A tyrosine sits midway along one helix of the target, a mitogen-activated protein kinase, with charged side chains on the neighbouring turns. This helix and the nearby strands and loops form the site considered here for a 65-residue helical minibinder. All structures are computed rather than measured, as is every judgement that a mutation strengthens, weakens or preserves binding.

Target sequence: MSLRVRPGYSRQEVNKTSWEVPDRYRDLKQVGSGAYGTVCSATDSRTGAKVAIKKLYRPFQSEIFAKRAYRELRLLKHMKHENVIGLLDVFTADLSLDRFLDFYLVMPFMGTDLGKLMKMHKLSEDKIQYLVYQMLKGLKYIHSAGIIHRDLKPGNLGINQDCELKVNFTSH

Starting binder sequence: VSEEAKKFPSLKVFLDYKLERLIAANDAYLEAIASGASEEEQKAAARRFGEAFFQVIEAFRMLNQ

Structure prediction before any mutation:
């Protein structure tokens, strides 16, 4: 028995969970999970960039999810700065609202965070200065937009392989 | 590109419009829950929120083509 997949999408299993994503996103690997969703890394074949895809389950059956979705979408919609995490894409494999069970958020893949890097003790003075500079640029932008980040901690400062830092507002 | 989207200066402006509508629908749904609105009113607000979300997804698809 074959199950129909939305045109332009591919189905695969990630740790016993079915993922249906646009063909554009390749090489999905699970990198995290939580109470409200699972996260995979992937390669965006159109840009060559690595992305993080967060799958959110049953988005419209819970007040808790509605409050979380509101905060994430509002912040991500307004955040357009190189040192602040932003939303690259949103999609669902479901073709109609009647079958709308899951959706996916796509954002830049960071790979690590300042908390993890500090534990490794591998930062040169030049890297620390560069990371602090980027953090201050991201915070300046956020404050100019009239938003106060209430949970700023090393774990919310994502860092990629090119030593680019982005302030992350998405909840754990 | 849909006929609705053609009425906007760009797909980015169209997407921003759909996102504002989604935020408004989400506010209305949370308000219906908080105010203790009837089950029928809460379900209608949830449905409108889901519809607005679906429209944002479609706008992203247009932009990413």
């Amino acid at each position: 028995m074959s199950l129909r997949v939305r045109p332009g999408y591919s189905r695969q299993e990630v740790n016993k969970t079915s993922w249906e994503v646009p063909d554009r996103y390749r090489d999905l690997k699970q990198v995290g999970s939580g109470a409200y969703g699972t996260v995979c890394s992937a390669t965006d074949s159109r840009t060559g960039a690595k992305v993080a895809i967060k799958k959110l389950y049953r988005p419209f059956q819970s007040e808790i999810f509605a409050k979380r979705a509101y905060r994430e979408l509002r912040l991500l919609k307004h955040m357009k700065h190189e040192n602040v995490i932003g939303l690259l894409d949103v999609f669902t494999a479901d073709l109609s609202l009647d079958r709308f069970l899951d959706f996916y958020l796509v954002m830049p893949f960071m790979g690590t965070d300042l908390g993890k890097l500090m534990k490794m003790h591998k930062l040169s003075e030049d890297k620390i200065q560069y990371l602090v500079y980027q953090m201050l640029k991201g915070l300046k932008y956020i404050h100019s937009a009239g938003i106060i980040h209430r949970d700023l901690k090393p774990g919310n400062l994502g860092i990629n392989q090119d030593c680019e830092l982005k302030v992350n507002f998405t909840s754990h | 590109v849909s006929e609705e989207a053609k009425k906007f200066p760009s797909l980015k402006v169209f997407l921003d419009y759909k996102l504002e509508r989604l935020i408004a629908a989400n506010d209305a749904y949370l308000e219906a829950i908080a105010s203790g609105a009837s089950e029928e009113e809460q379900k209608a607000a949830a449905r409108r929120f889901g519809e607005a979300f679906f429209q944002v997804i479609e706008a992203f698809r247009m932009l990413n083509q």

Each mutant is made from the running best and compared with it. The starting design, which first fills that role, cannot be placed on the target with confidence.

## Mutant 1: F60I

F60I exchanges an aromatic ring in binder helix 3 for a smaller, branched side chain, at a position whose starting contacts are unknown. The prediction suggests that it leaves affinity for the target lower. The mutant also lacks a reliable pose, so no contact explains the loss.

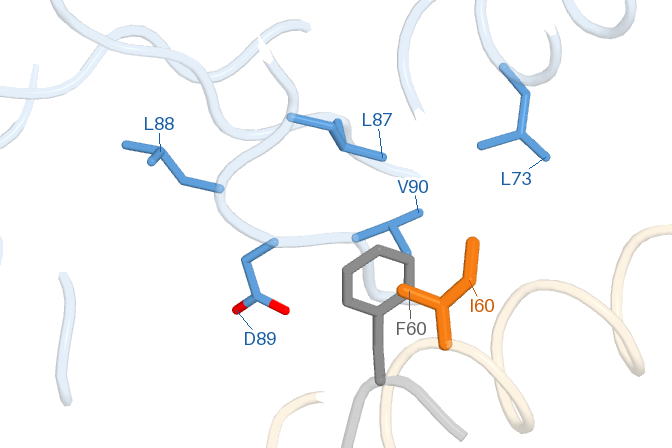
Binder mutation F60I, with the old side chain in gray, the new one in orange, and target residues L73, L87, L88, D89 and V90 in blue. The close-ups each come from a single predicted structure, whose polar contacts are dashed; only those that persist from model to model count as bonds in the text.

## Mutant 2: F54L

F54L replaces another helix 3 phenylalanine, likewise without assignable partners. The predicted outcome is a loss of affinity. Leucine keeps the hydrophobic character but gives up the flat ring, and the placement is too uncertain to show whether that is the cause.

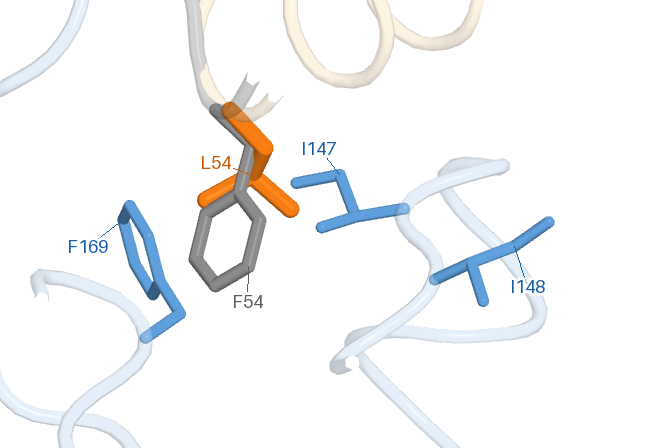
F54L, with the old binder superposed on the new pose and target residues I147, I148 and F169 drawn.

## Mutant 3: I57Y

I57Y puts a bulky phenol in place of a helix 3 isoleucine whose contacts are undefined. With this mutation, computed binding comes out weaker than for the running best. No dependable binding mode emerges to account for the result.

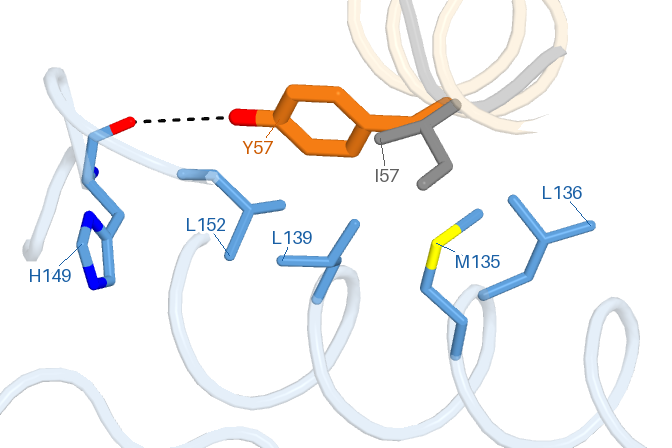
I57Y, with the old binder overlaid on the new pose, alongside target M135, L136, L139, H149 and L152.

## Mutant 4: F49M

F49M substitutes a flexible thioether for a rigid helix 3 ring with no established partners. Assessed against the target, the mutant shows a predicted loss in affinity. Its interface is unresolved, which leaves the reason open.

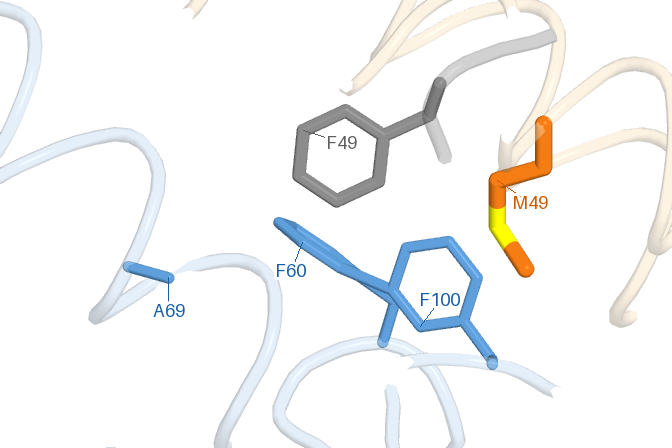
F49M, shown with target residues F60, A69 and F100.

## Mutant 5: Y29L

Y29L removes both ring and hydroxyl from a position in binder helix 2, again with unknown starting contacts. The resulting design is expected to bind more loosely than the running best. It does not dock convincingly, so the loss cannot be traced to either group.

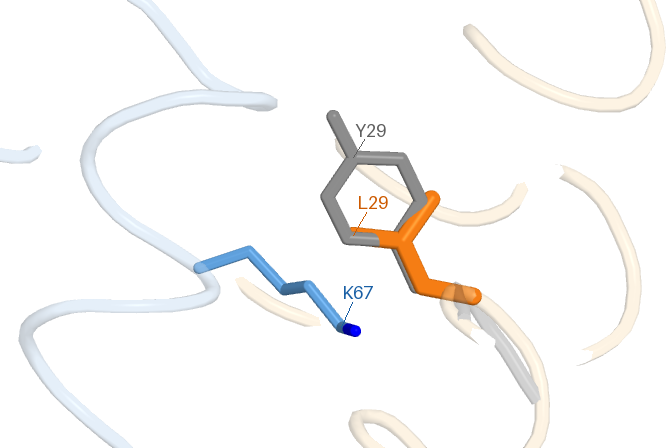
Y29L and target K67, with the old binder aligned to the new pose.

## Mutant 6: N64W

N64W places a large indole near the end of helix 3, where the small asparagine has no assignable contacts. With the binder so modified, its modelled affinity falls. The pose is too uncertain to offer an explanation, and the starting design remains the running best.

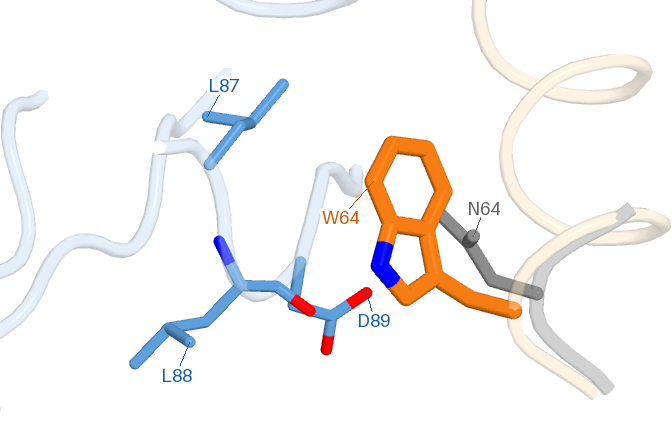
N64W and target L87, L88 and D89, with the old binder superposed on the new pose.

## Mutant 7: L19M

L19M exchanges a helix 2 leucine of undetermined contacts for a longer, unbranched side chain. It would seem from the prediction that this leaves affinity far higher. The binder now takes a well-defined pose, with M19 lying against target R74 and K77. Flexible methionine may fit along the aliphatic stems of these basic residues better than branched leucine does. L19M is carried forward.

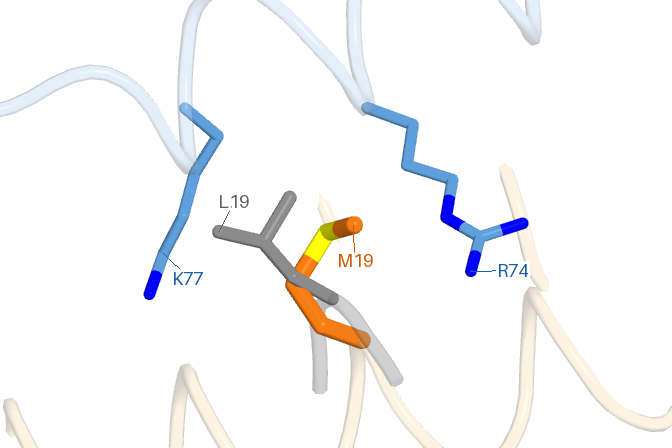
L19M, shown with target residues R74 and K77.

## Mutant 8: I57F

I57F enlarges a helix 3 side chain that, in the running best, nestles among target V90, F91, T92, F100 and F103. The predicted outcome is a large loss of affinity, and the binder can no longer be placed reliably. This mostly hydrophobic patch probably has room for isoleucine but not for an aromatic ring, a reading consistent with I57Y.

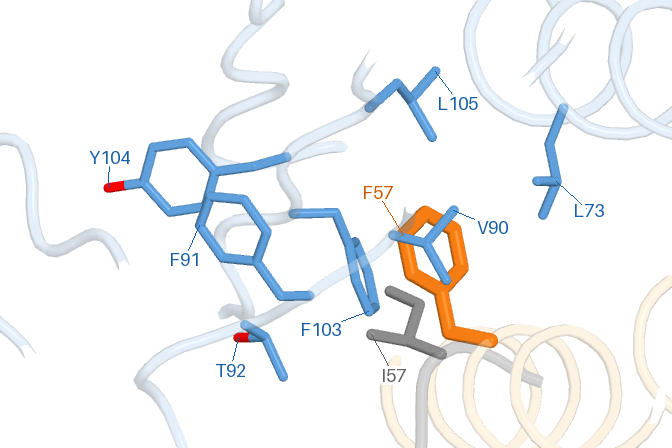
I57F, with target residues including L73, V90, F91, T92 and F103.

## Mutant 9: R61H

R61H replaces a helix 3 arginine that lies close to another positive charge, target R6. With histidine, modelled binding comes out weaker than for the running best. H61 only grazes target Y9, V90 and F91. Relieving charge repulsion might be expected to help, and these contacts do not clearly explain why it fails to do so.

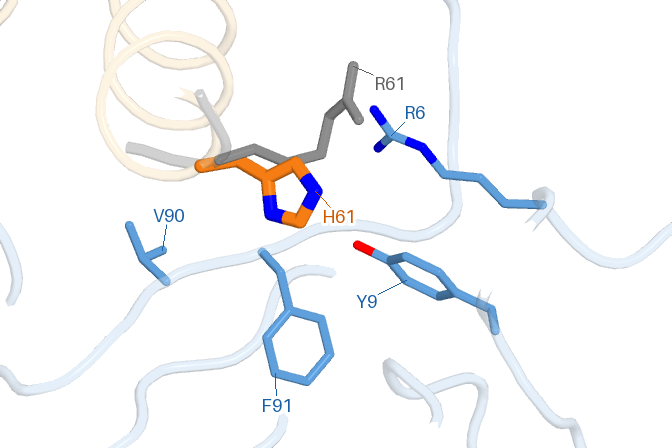
R61H, shown with target residues R6, Y9, V90 and F91.

## Mutant 10: L15E

L15E introduces a carboxylate in helix 2, where leucine rests against target K77. Evaluated against the target, the mutant shows a computed loss in affinity.

E15 keeps that contact and forms a salt bridge with K77, but binder D16 loses its own bridge to the same lysine. Elsewhere, binder F49 gains contact with target A66, binder I57 loses target T92, and binder R61 leaves target R6 to pair with D89 and touch F91. The bridge to K77 is thus exchanged rather than added, which may not repay the loss of a hydrophobic side chain, although so many shifts make the cause uncertain.

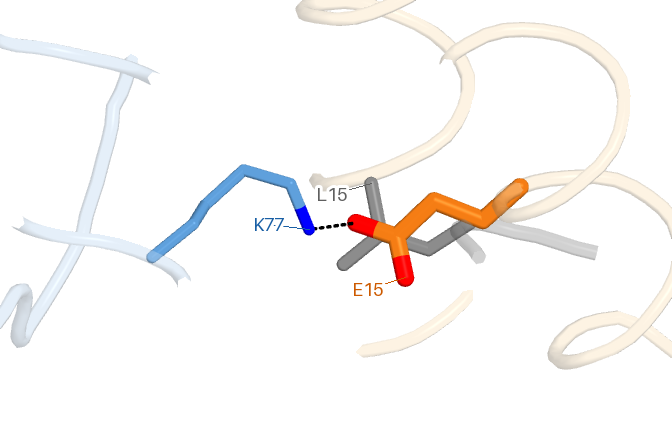
L15E, shown with target residue K77.

## Mutant 11: L22V

L22V shortens a helix 2 side chain that leans on target Y70, the tyrosine in the middle of the site's helix. The resulting design is predicted to be a far looser binder than the running best, and it has no trustworthy pose. Valine may fall short of the ring, and its β-branching is also less favorable in a helix.

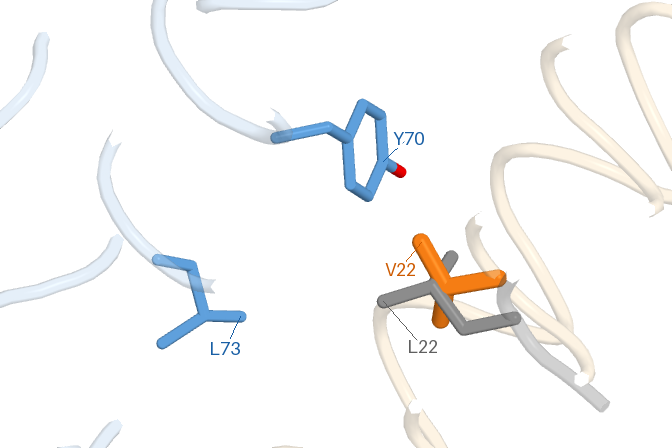
L22V, shown with target residues Y70 and L73.

## Mutant 12: N26E

N26E alters the next turn of helix 2, where asparagine also lies against target Y70. With this modification, predicted affinity falls sharply. The binding mode becomes uncertain, so no new contacts can be assigned. A longer, charged side chain may be costly to bury beside the aromatic ring, even with target K67 nearby.

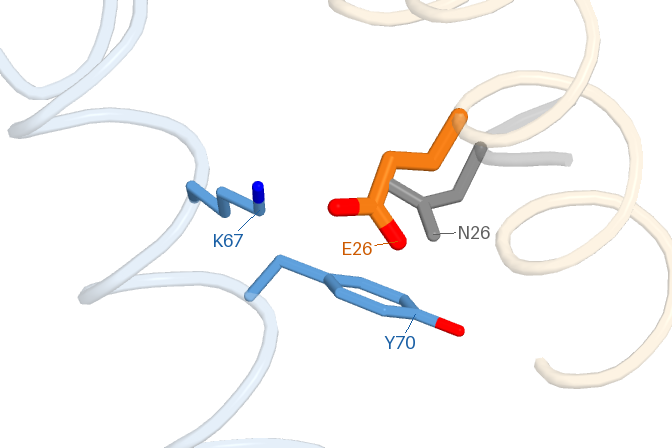
N26E, shown with target residues K67 and Y70.

## Mutant 13: A46F

A46F adds a ring at a helix 3 position where alanine makes no consistent contact with the target. The mutation appears to leave computed affinity higher. F46 reaches target F60, E63 and A66, while binder Y29 takes over from binder I33 in touching E63. The gain plausibly comes from covering surface that a methyl group cannot reach. A46F joins L19M in the running best.

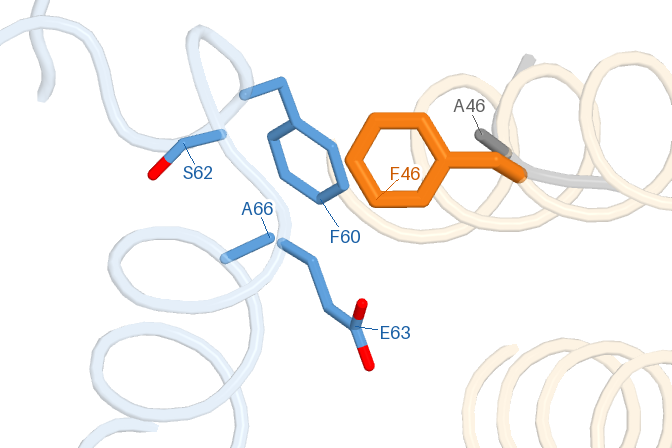
A46F, shown with target residues F60, S62, E63 and A66.

## Mutant 14: R61H

R61H is now made in the L19M/A46F background, where binder R61 touches target R6 and brings the two positive charges close together. The predicted outcome is essentially no change in affinity. H61 keeps the contact with R6 without the like-charge pairing. Since histidine helps in neither background, that repulsion is probably not a major limitation. Arginine is retained.

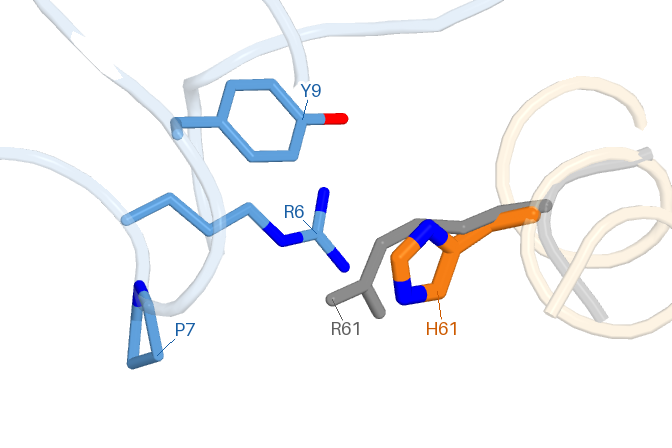
R61H, shown with target residues R6, P7 and Y9.

## Mutant 15: E51I

E51I makes a helix 3 position hydrophobic where glutamate rests against L97, in a target loop. With isoleucine, predicted binding comes out about equal to that of the running best. I51 touches the same leucine, suggesting that either side chain supplies enough nonpolar surface. The mutation is not kept.

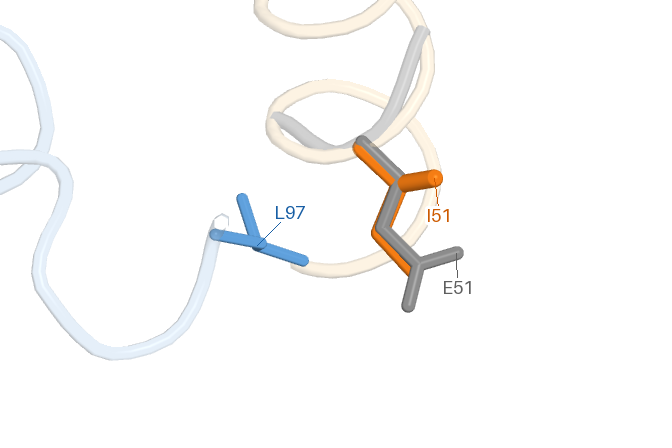
E51I, shown with target residue L97.

## Mutant 16: L30D

L30D places a short acidic side chain in helix 2, where leucine has no persistent target partner. Assessed against the target, the mutant shows a predicted gain in affinity. D30 forms a salt bridge with target K67, and binder N26 gains a hydrogen bond to the same lysine. The likely benefit is that an unengaged hydrophobic residue gives way to a small polar network. L30D is carried forward.

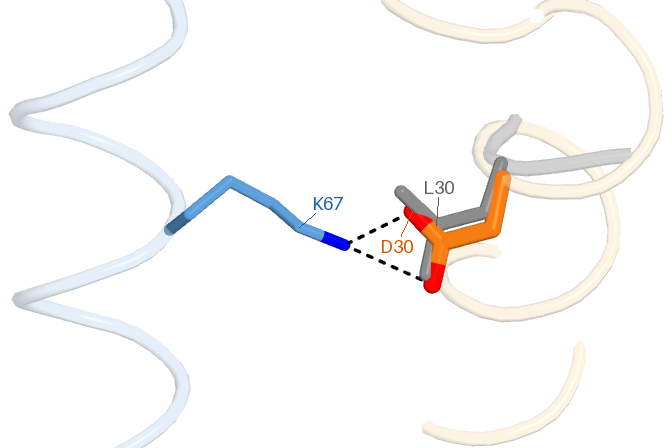
L30D, shown with target residue K67.

## The final design and what the target favors

The best design overall is L19M/L30D/A46F, which has a confidently modelled interface and is predicted to bind far better than the starting design.

Final binder sequence: VSEEAKKFPSLKVFLDYKMERLIAANDAYDEAIASGASEEEQKAAFRRFGEAFFQVIEAFRMLNQ

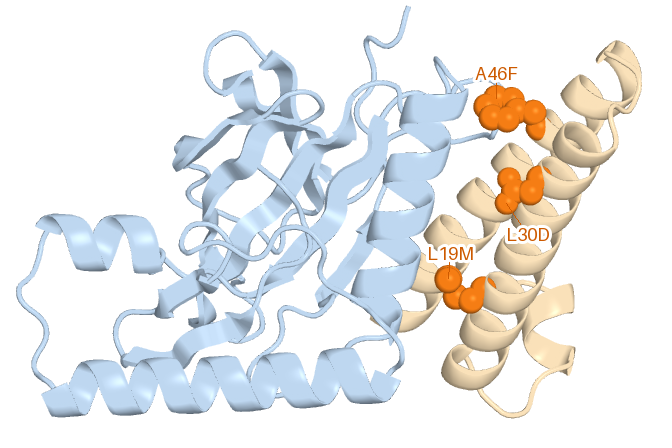
The whole final complex, with the target in pale blue, the binder in pale orange and the side chains of L19M/L30D/A46F as orange spheres.

The predictions favor a hydrophobic face on binder helix 3. There, F46, F49 and F53 gather around target F60 and the adjacent helix, F54 meets target L97 and F100, I57 sits on the strands at V90, F91 and F103, and the binder's own F60 touches target K77, L87 and V90. A ring is preferred to alanine at binder position 46, whereas position 51 accepts glutamate or isoleucine.

On binder helix 2, they favor side chains matched to the target helix: methionine at 19 against R74 and K77, leucine at 22 and asparagine at 26 against Y70, and aspartate at 30 opposite K67. Binder D16 already provides an acidic partner for target K77.

They argue against an aromatic ring at binder position 57, valine at 22 and glutamate at 15 or 26, and show no benefit from histidine at 61. They also favor keeping binder Y29, F49, F54, F60 and N64, though less securely, because those positions are varied only in a background without a reliable pose.